Mutations in a nanobody against an EthD domain-containing protein

The starting design was a 123-residue nanobody that sat with its CDR2 and CDR3 loops against an EthD domain-containing protein from Pleosporales. All structures and binding outcomes here were computed rather than measured.

Target sequence: MSGAQILVLYPRKDGATFNKDYYLATHMPLVKKHWEKHGLSSYKVSELNADGPYTFVVVMQFESYEGFGAAGADPGTKEIMDDVANFSSEAPVLLHGGVIGSG

Starting nanobody: AVQLQASGGGFVQPGGSLRLSCAASGFSVGNAAIGWFRQAPGKEREFVSAIAWVGDITYYADSVKGRFTISRDNSKNTVYLQMNSLRAEDTATYYCAATLRFRLDKPEWYDYWGQGTQVTVSS

A model of the two together, with the target as the first chain:
């Protein structure tokens, strides 16, 4: 079974705000707290260049797609989703997919 | 093409029940969040309920909590809104909408909208 990759993308808009310190110090630890037991093995947060439609992205690795499904069903996932209002003026987009290769 | 079809509205007495359906085509309801909104004449469209695509996490406006239940049936590609204990103030046109976003309680975050279905609660 291949792992799964999850992307959460924060849209770029005039006047939008994103609290980087909160995201790194509070939000991502909250994500790890609830999702690590479901196979969240790593994450990377990037500030994206000014050319594109998104400002920030987190890329999360899950050991399996089944683990990602279980993470979504965790009662703590609502706490994660509700926390977005504490650091981002914009509603993020979530993308997901199975890993079909690595290097 | 993405399409949403809301149905199931009607006339009902206070205290009664209705079930609304939001049937999707062009995408799977398991891959998008679906929200219900309502609009009474002369008022702004307001959030009613949503179901996230991750984990089937549900959200409700305070005015409907405990009375309305949102659910998803992937085999029929449909989201339902069960409305119980209906009140006159629930009278409105109800719309369903779809988004890939995580914040679900505002109409501006939804990209695709269905036609409305009328709910009238009157004695």
């Amino acid at each position: 079974m291949s792992g799964a990759q999850i992307l959460v993308l924060y849209p770029r808009k005039d006047g939008a705000t994103f609290n980087k310190d909160y995201y790194l110090a509070t939000h991502m630890p909250l994500v790890k707290k609830h999702w690590e037991k479901h196979g969240l093995s790593s994450y990377k947060v990037s500030e994206l260049n000014a050319d594109g439609p998104y400002t920030f992205v987190v890329v999360m690795q899950f050991e399996s797609y089944e683990g990602f499904g279980a993470a979504g069903a965790d009662p703590g996932t609502k706490e994660i989703m509700d926390d977005v209002a504490n650091f981002s003026s914009e509603a993020p987009v979530l993308l997901h997919g199975g890993v079909i290769g690595s290097g | 093409a993405v399409q949403l079809q809301a149905s199931g509205g009607g006339f009902v007495q206070p205290g009664g029940s209705l079930r609304l359906s939001c049937a999707a085509s062009g995408f799977s309801v398991g891959n998008a969040a679906i929200g219900w909104f309502r609009q009474a004449p002369g008022k702004e469209r307001e959030f009613v309920s949503a179901i996230a695509w991750v984990g089937d996490i549900t959200y409700y406006a305070d005015s409907v909590k405990g009375r309305f239940t949102i659910s998803r049936d992937n085999s029929k590609n449909t989201v339902y809104l069960q409305m119980n204990s209906l009140r006159a103030e629930d009278t409105a046109t109800y719309y369903c909408a779809a988004t890939l976003r995580f914040r679900l309680d505002k109409p501006e975050w939804y990209d695709y909208w269905g036609q409305g279905t009328q709910v009238t609660v009157s004695s």

Numbering runs sequentially along each chain and follows no antibody scheme. CDR2 lay mostly against a helical surface, with A52, V54, I57 and Y59 covering target G72, T77, K78, M81 and D82, while W53 reached target L94 and H96. CDR3 ran alongside a target strand and the loop leading into it, with L100 and F102 making backbone hydrogen bonds to target L94 and P92. The binder's R101, R103 and W109 gathered around target A91. Each variant was made from the best design so far, called the reference, and compared with it.

1. The first variant combined L100N, R103L and W109Y in CDR3. L100 had rested on target V93 and W109 on A91, while R103 touched target V84, A85 and A91 and hydrogen-bonded to the backbone of S88 and S89. The takeaway was that predicted binding held steady, and the reference stayed. N100 kept the backbone bond but lost V93, L103 retained only V84 and A91, and Y109 still met A91. Binder W53 gained target F68, which may have offset the losses.

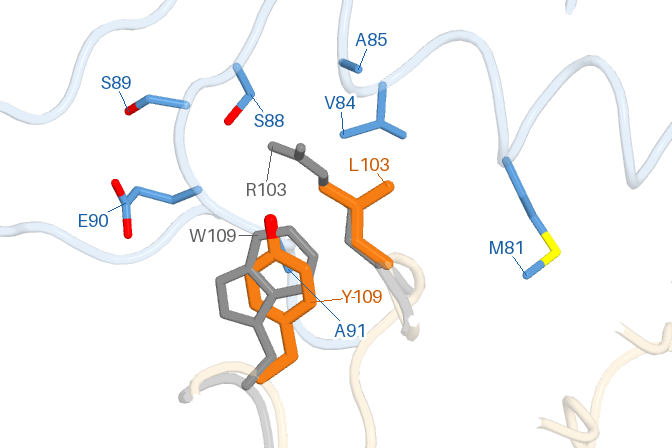
R103L and W109Y are shown near target V84, S88, S89 and A91, with old side chains gray, new ones orange and target residues blue. In every panel, a dashed line is a polar contact in that particular model; the text goes by what most predictions agree on, which may be fewer bonds.

2. R101Y replaced a CDR3 arginine that lay across target A91 and P92. Under this mutation, predicted affinity moved downward, and arginine was retained. The variant could not be placed reliably, so the cause is uncertain. A rigid, neutral ring may have suited this loop less well than a flexible cation near target E90.

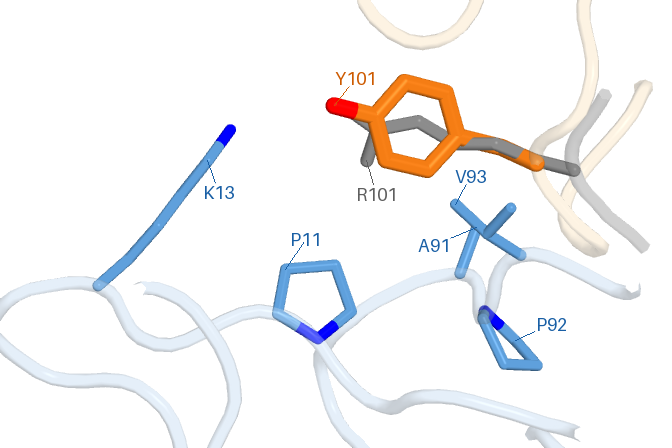
R101Y is shown near target A91, P92 and V93, with the variant laid onto the earlier design's pose.

3. I57L altered the CDR2 residue resting on target T77 and K78. As a result, computed affinity decreased, and I57 stayed. No dependable binding geometry emerged. Because leucine matches isoleucine in size and is similarly hydrophobic, the position of the branch probably mattered against this helix.

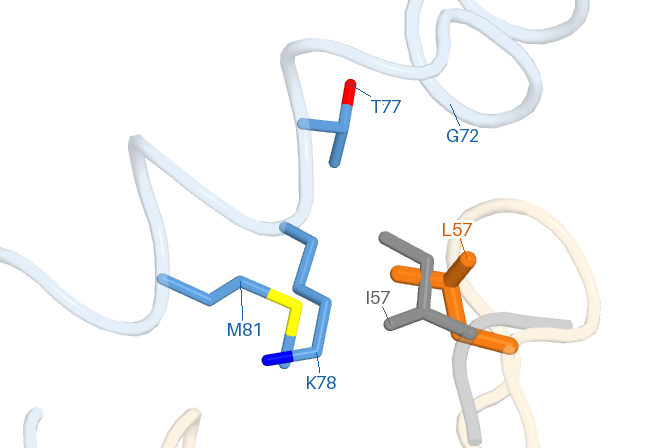
I57L is shown beside target T77, K78 and M81.

4. G55D put an acidic side chain on a CDR2 glycine that only grazed target G72 and A73. The prediction was that binding deteriorated, so glycine was kept. The complex was too uncertain to read, but there may have been little room for a side chain beside the helix, or the loop may have needed glycine's backbone freedom.

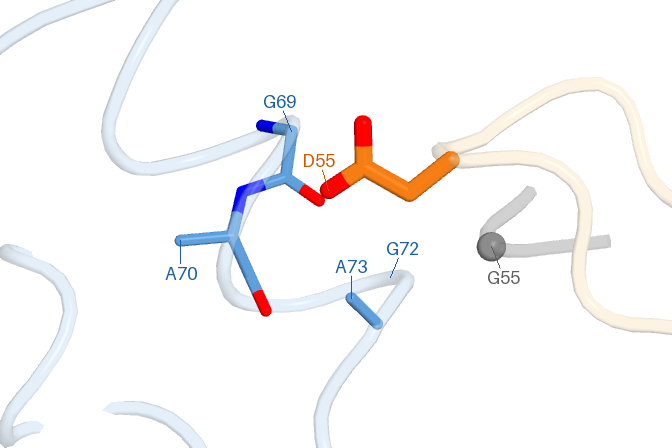
G55D is shown near target G69, G72 and A73.

5. I57R, F102I and R103Y changed both loops. I57 had touched target T77 and K78, F102 had lain against M81, P92 and L94, and R103 had bonded to the backbone of S88 and S89. Under these mutations, modelled affinity fell, and none was kept. No trustworthy pose resulted. A charge at 57 and the loss of arginine's hydrogen-bond donors were plausible costs, but the three effects could not be separated.

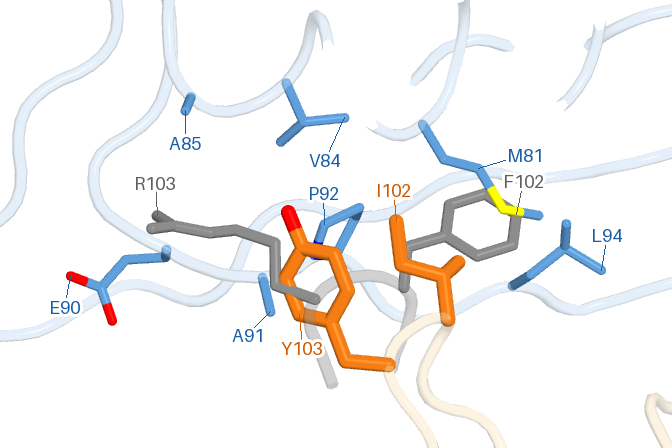
R103Y and F102I are shown with target M81, V84, A91, P92 and L94.

6. F102L shrank the CDR3 side chain lying against target M81, P92 and L94. As a result, predicted affinity increased greatly, and this variant became the reference. Leucine kept all those partners and the backbone bond to P92. Elsewhere, binder W53 gained target F68, while Y59 lost its packing on K78. Since the partners at 102 were unchanged, the likely explanation was fit: a smaller aliphatic group may have settled into this hydrophobic patch more easily than a flat ring.

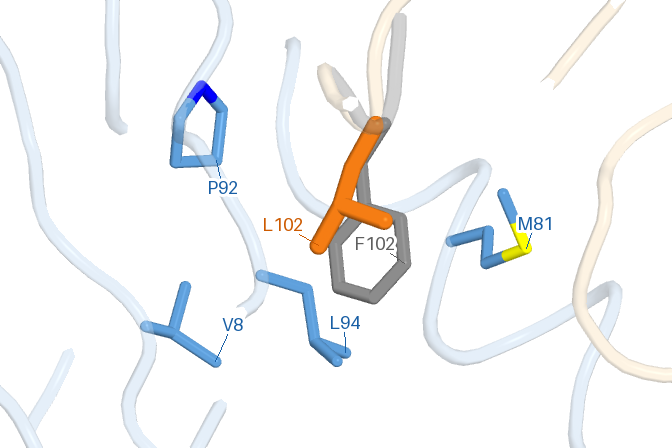
F102L is shown among target V8, M81, P92 and L94.

7. R103L, now alone, replaced the arginine that spanned target V84, A85 and A91 and bonded to S88 and S89. The upshot was weaker predicted binding, and the reference kept R103. Leucine still touched V84 and A91 but gave up A85 and the hydrogen bonds, and binder A52 lost target M81. Leucine's side chain cannot donate to backbone carbonyls, and in this background nothing apparently made up for that.

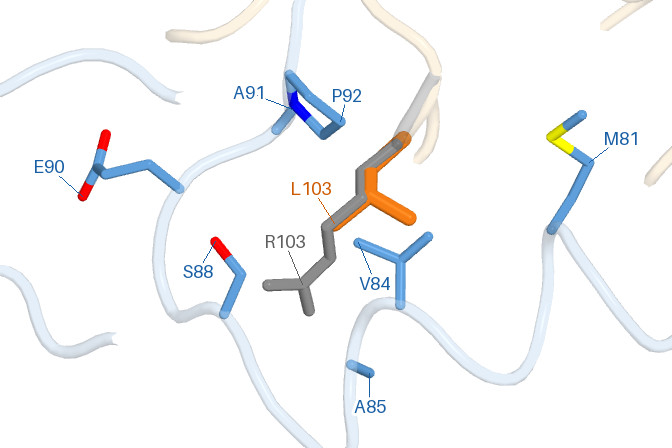
R103L is shown beside target V84, A85, S88 and A91.

8. W53Y changed the CDR2 tryptophan that covered target F68, L94 and H96. Under W53Y, computed affinity moved upward, and the mutation joined F102L in the reference. Tyrosine let go of F68 and H96 but stayed against L94 and hydrogen-bonded to its backbone. Binder V54 shifted from target G72 to M81, A52 lost M81, and R101 gained V93. The new bond may have helped, as may the room a smaller residue left its neighbours.

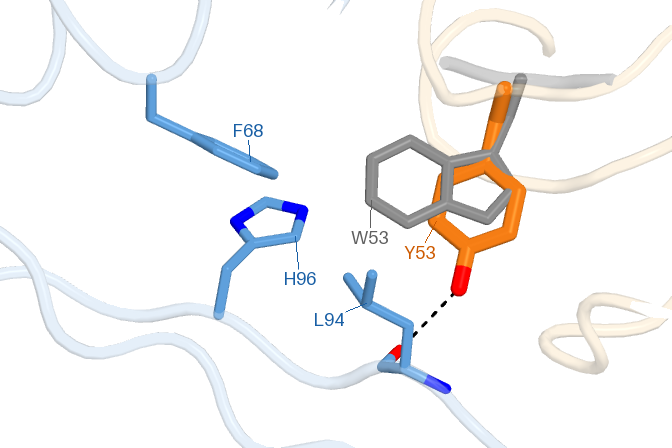
W53Y is shown with target F68, L94 and H96.

9. Y53P, I57S and L100N came together. Y53 and L100 had both bonded to the backbone of target L94, and I57 had leaned on T77 and K78. As a result of these mutations, expected affinity decreased sharply, and all were discarded. The nanobody had no convincing placement. Proline would remove tyrosine's hydrogen bond and could distort CDR2, while serine offers little hydrophobic surface, though neither was isolated as the cause.

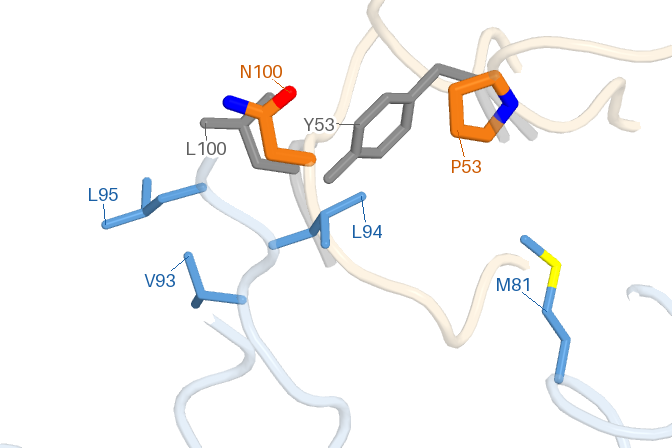
L100N and Y53P are shown near target M81, V93 and L94.

10. V54I added a carbon to the CDR2 valine touching target M81 and L94. The takeaway was that modelled binding stayed about level, so the reference kept valine. Isoleucine held L94 and traded M81 for G72, while binder R101 lost target P92. Gains and losses seemed to cancel.

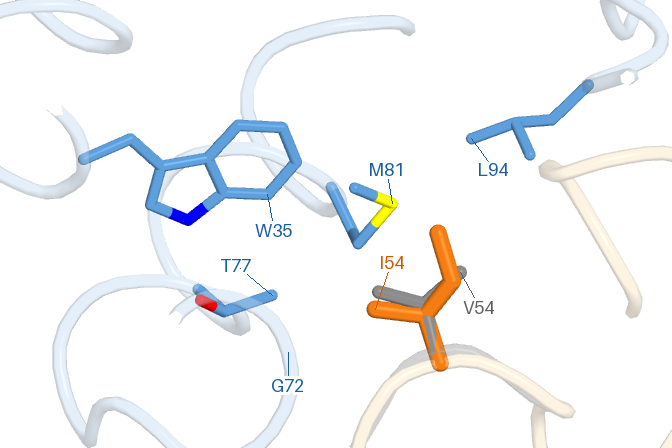
V54I is shown among target W35, G72, M81 and L94.

11. Y53L, V54I and R103L were combined. Y53 had bonded to target L94, V54 had touched M81 and L94, and R103 had reached from V84 and A85 into the adjoining target loop. Under this combination, predicted affinity rose, and all three mutations entered the reference. L53 lay on L94 without the hydrogen bond, L103 kept V84 and A91, and R101 lost V93. I54 now nestled among target W35, F68, G72, T77 and M81. Alone, V54I had been neutral and R103L harmful, so perhaps the smaller residue at 53 let isoleucine reach this pocket between helices. Y53L was never tried alone, however, and the credit belongs to the set.

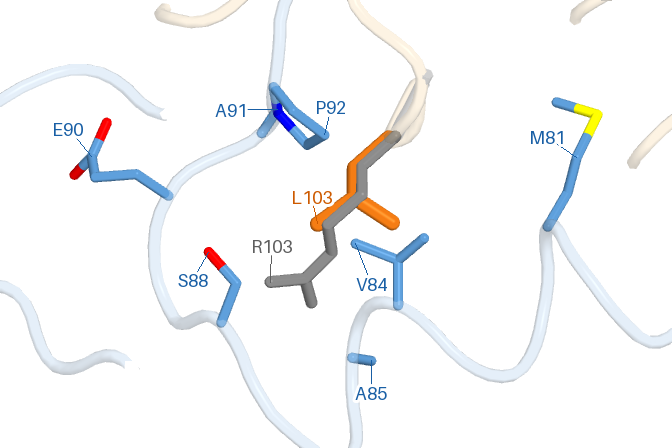
R103L is shown with target M81, V84, A85 and A91.

12. I57D, Y59F and L100A altered the residues that respectively touched target T77 and K78, hydrogen-bonded to D82, and paired with the backbone of L94. Computed affinity dropped steeply as a result, and the reference stood. With no reliable complex to inspect, chemistry pointed toward CDR2: aspartate put charge on a packing surface, and phenylalanine lacked the hydroxyl for D82. Alanine could in principle have kept the backbone bond.

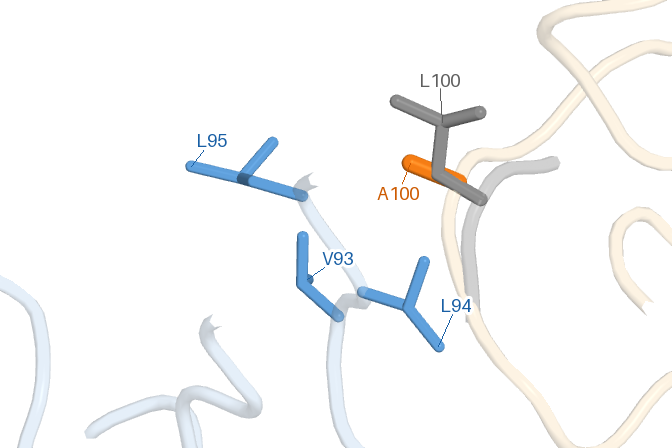
L100A is shown alongside target V93, L94 and L95.

13. I54W enlarged the CDR2 residue seated among target W35, F68, G72, T77 and M81. The verdict was poorer predicted binding, and I54 stayed. Tryptophan kept all but T77, added L94 and hydrogen-bonded to the backbone of F68. However, binder I57 lost target K78, and Y59 lost its bond to D82. The bulky ring probably made its own contacts at the expense of the rest of the loop.

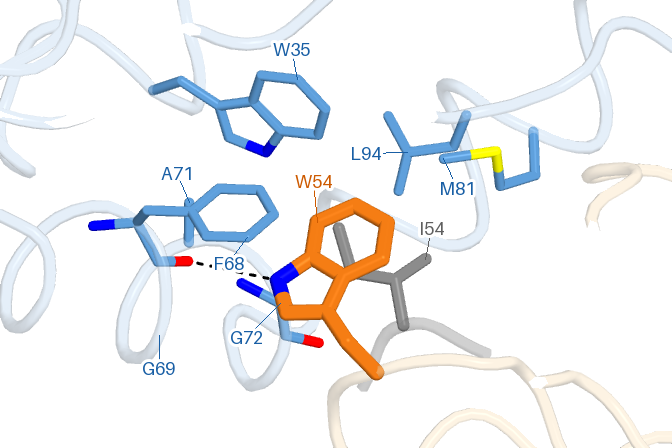
I54W is shown among target W35, F68, G72, M81 and L94.

14. I54K put a charged residue where isoleucine had filled that same largely nonpolar pocket. Under I54K, modelled affinity moved far downward, and the mutation was dropped. Lysine merely brushed target G72 and H96. Binder L53 gained target M81, but Y59 lost its bond to D82, and R101 lost the salt bridge it made to E90 in the reference. Burying a charge is costly, which likely kept lysine out of the pocket.

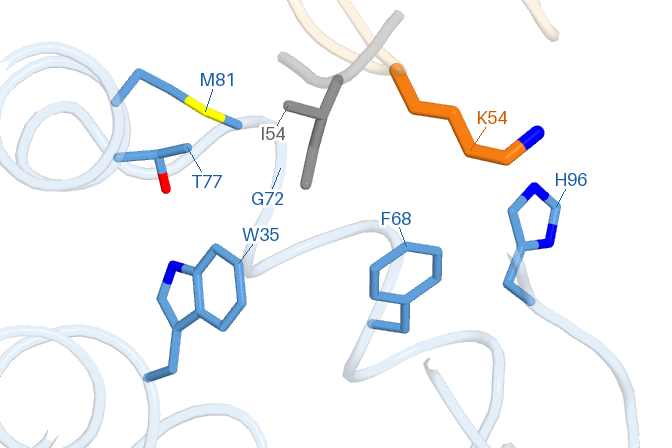
I54K is shown with target W35, F68, G72, M81 and H96.

15. L100I, L102M and W109Y were conservative changes in CDR3. L100 had paired with target L94, L102 had fitted against M81, P92 and L94, and W109 had covered A91. As a result, predicted affinity decreased markedly, and none was carried forward. The backbone bonds survived, I100 gained target V93, M102 traded M81 for V8, and Y109 stayed on A91. The damage may have been indirect, since the unmutated R101 lost its salt bridge to E90, its hydrogen bond to the A91 backbone and its contact with P92.

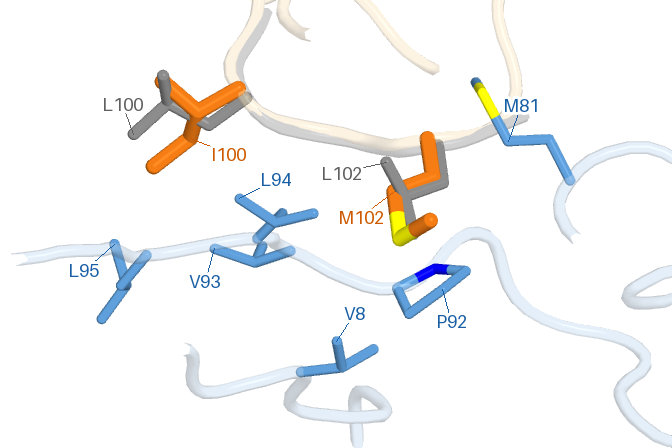
L102M and L100I are shown near target V8, M81, P92, V93 and L94.

16. I57D, by itself, replaced the CDR2 isoleucine on target T77 and K78. The takeaway was that expected binding deteriorated badly, leaving the reference unchanged. Aspartate formed no salt bridge with K78 and only skimmed G72. Binder I54 exchanged target M81 for L94, and Y59 lost D82. This suggested that position 57 relied on the nonpolar parts of the threonine and lysine, so a complementary charge was no substitute.

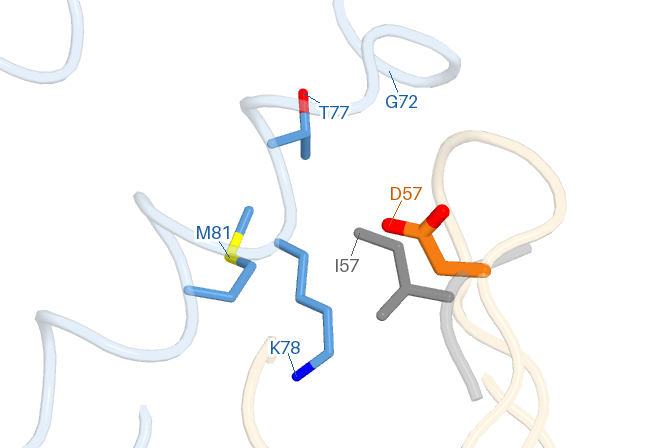
I57D is shown beside target G72, T77 and K78.

17. W109M removed the CDR3 ring that lay over target A91. Under W109M, computed affinity fell a long way, and tryptophan was kept. The variant found no credible pose, and that modest contact hardly explained so large a loss. The ring may also have supported the shape of CDR3.

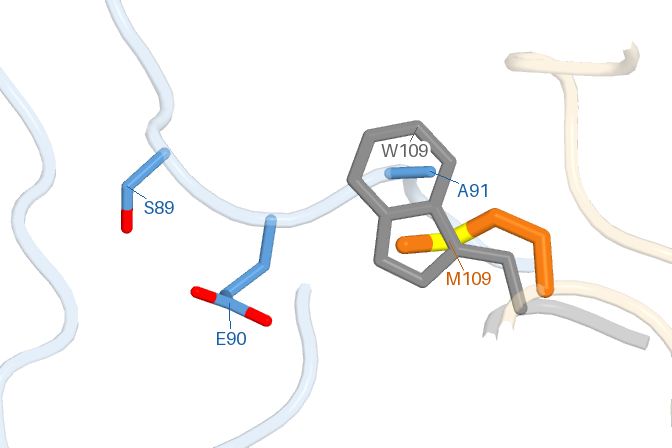
W109M is shown near target S89, E90 and A91.

18. G55E placed glutamate at the CDR2 glycine lying just off target G72 and A73. As a result, predicted affinity decreased severely, and glycine remained. The pose was again unresolved. As with aspartate, crowding or backbone strain was plausible, but only acidic replacements were tried, so charge could also have been responsible.

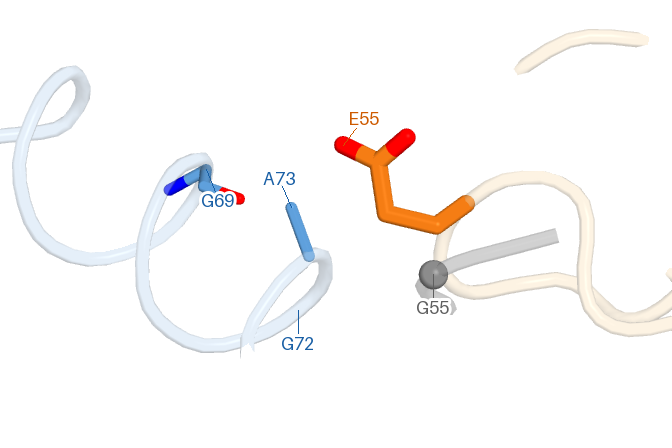
G55E is shown beside target G69, G72 and A73.

The best design overall was variant 11, which differed from the start by W53L, V54I, F102L and R103L. It was predicted to bind far better than the starting nanobody, and its interface was modelled with confidence.

Final nanobody: AVQLQASGGGFVQPGGSLRLSCAASGFSVGNAAIGWFRQAPGKEREFVSAIALIGDITYYADSVKGRFTISRDNSKNTVYLQMNSLRAEDTATYYCAATLRLLLDKPEWYDYWGQGTQVTVSS

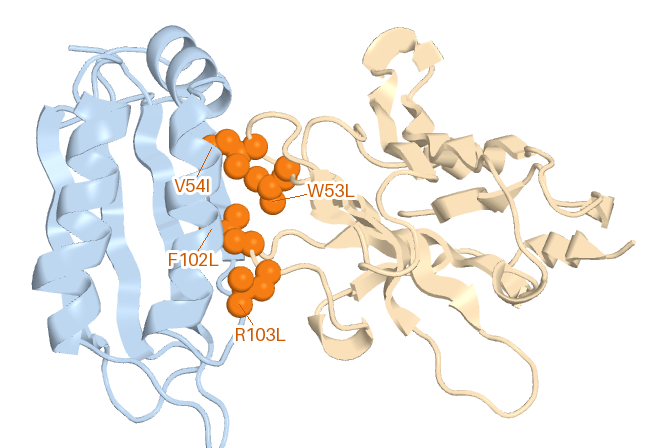
The whole final complex is shown with the target pale blue, the binder pale orange and the side chains that differ from the start as orange spheres.

Against this target, the predictions favored compact hydrophobic side chains held in register by a few polar contacts. In CDR3, that meant backbone pairing from binder 100 and 102 to target L94 and P92, with leucine at 102 against M81, P92 and L94 giving the clearest single gain. They also favored arginine at 101, beside target E90, and tryptophan at 109, over A91. Leucine at 103 was acceptable in combination, although arginine did better in the direct comparison.

In CDR2, the predictions favored something smaller than tryptophan at 53 and, alongside L53, isoleucine at 54 in the pocket lined by target W35, F68 and M81. Glycine at 55, isoleucine at 57 against target T77 and K78, and tyrosine at 59 bonded to D82 completed that surface, though Y59 was never changed alone. The changes to avoid were lysine or a bulky ring at 54, acidic residues at 55 or 57, and loss of the aromatic ring at 109.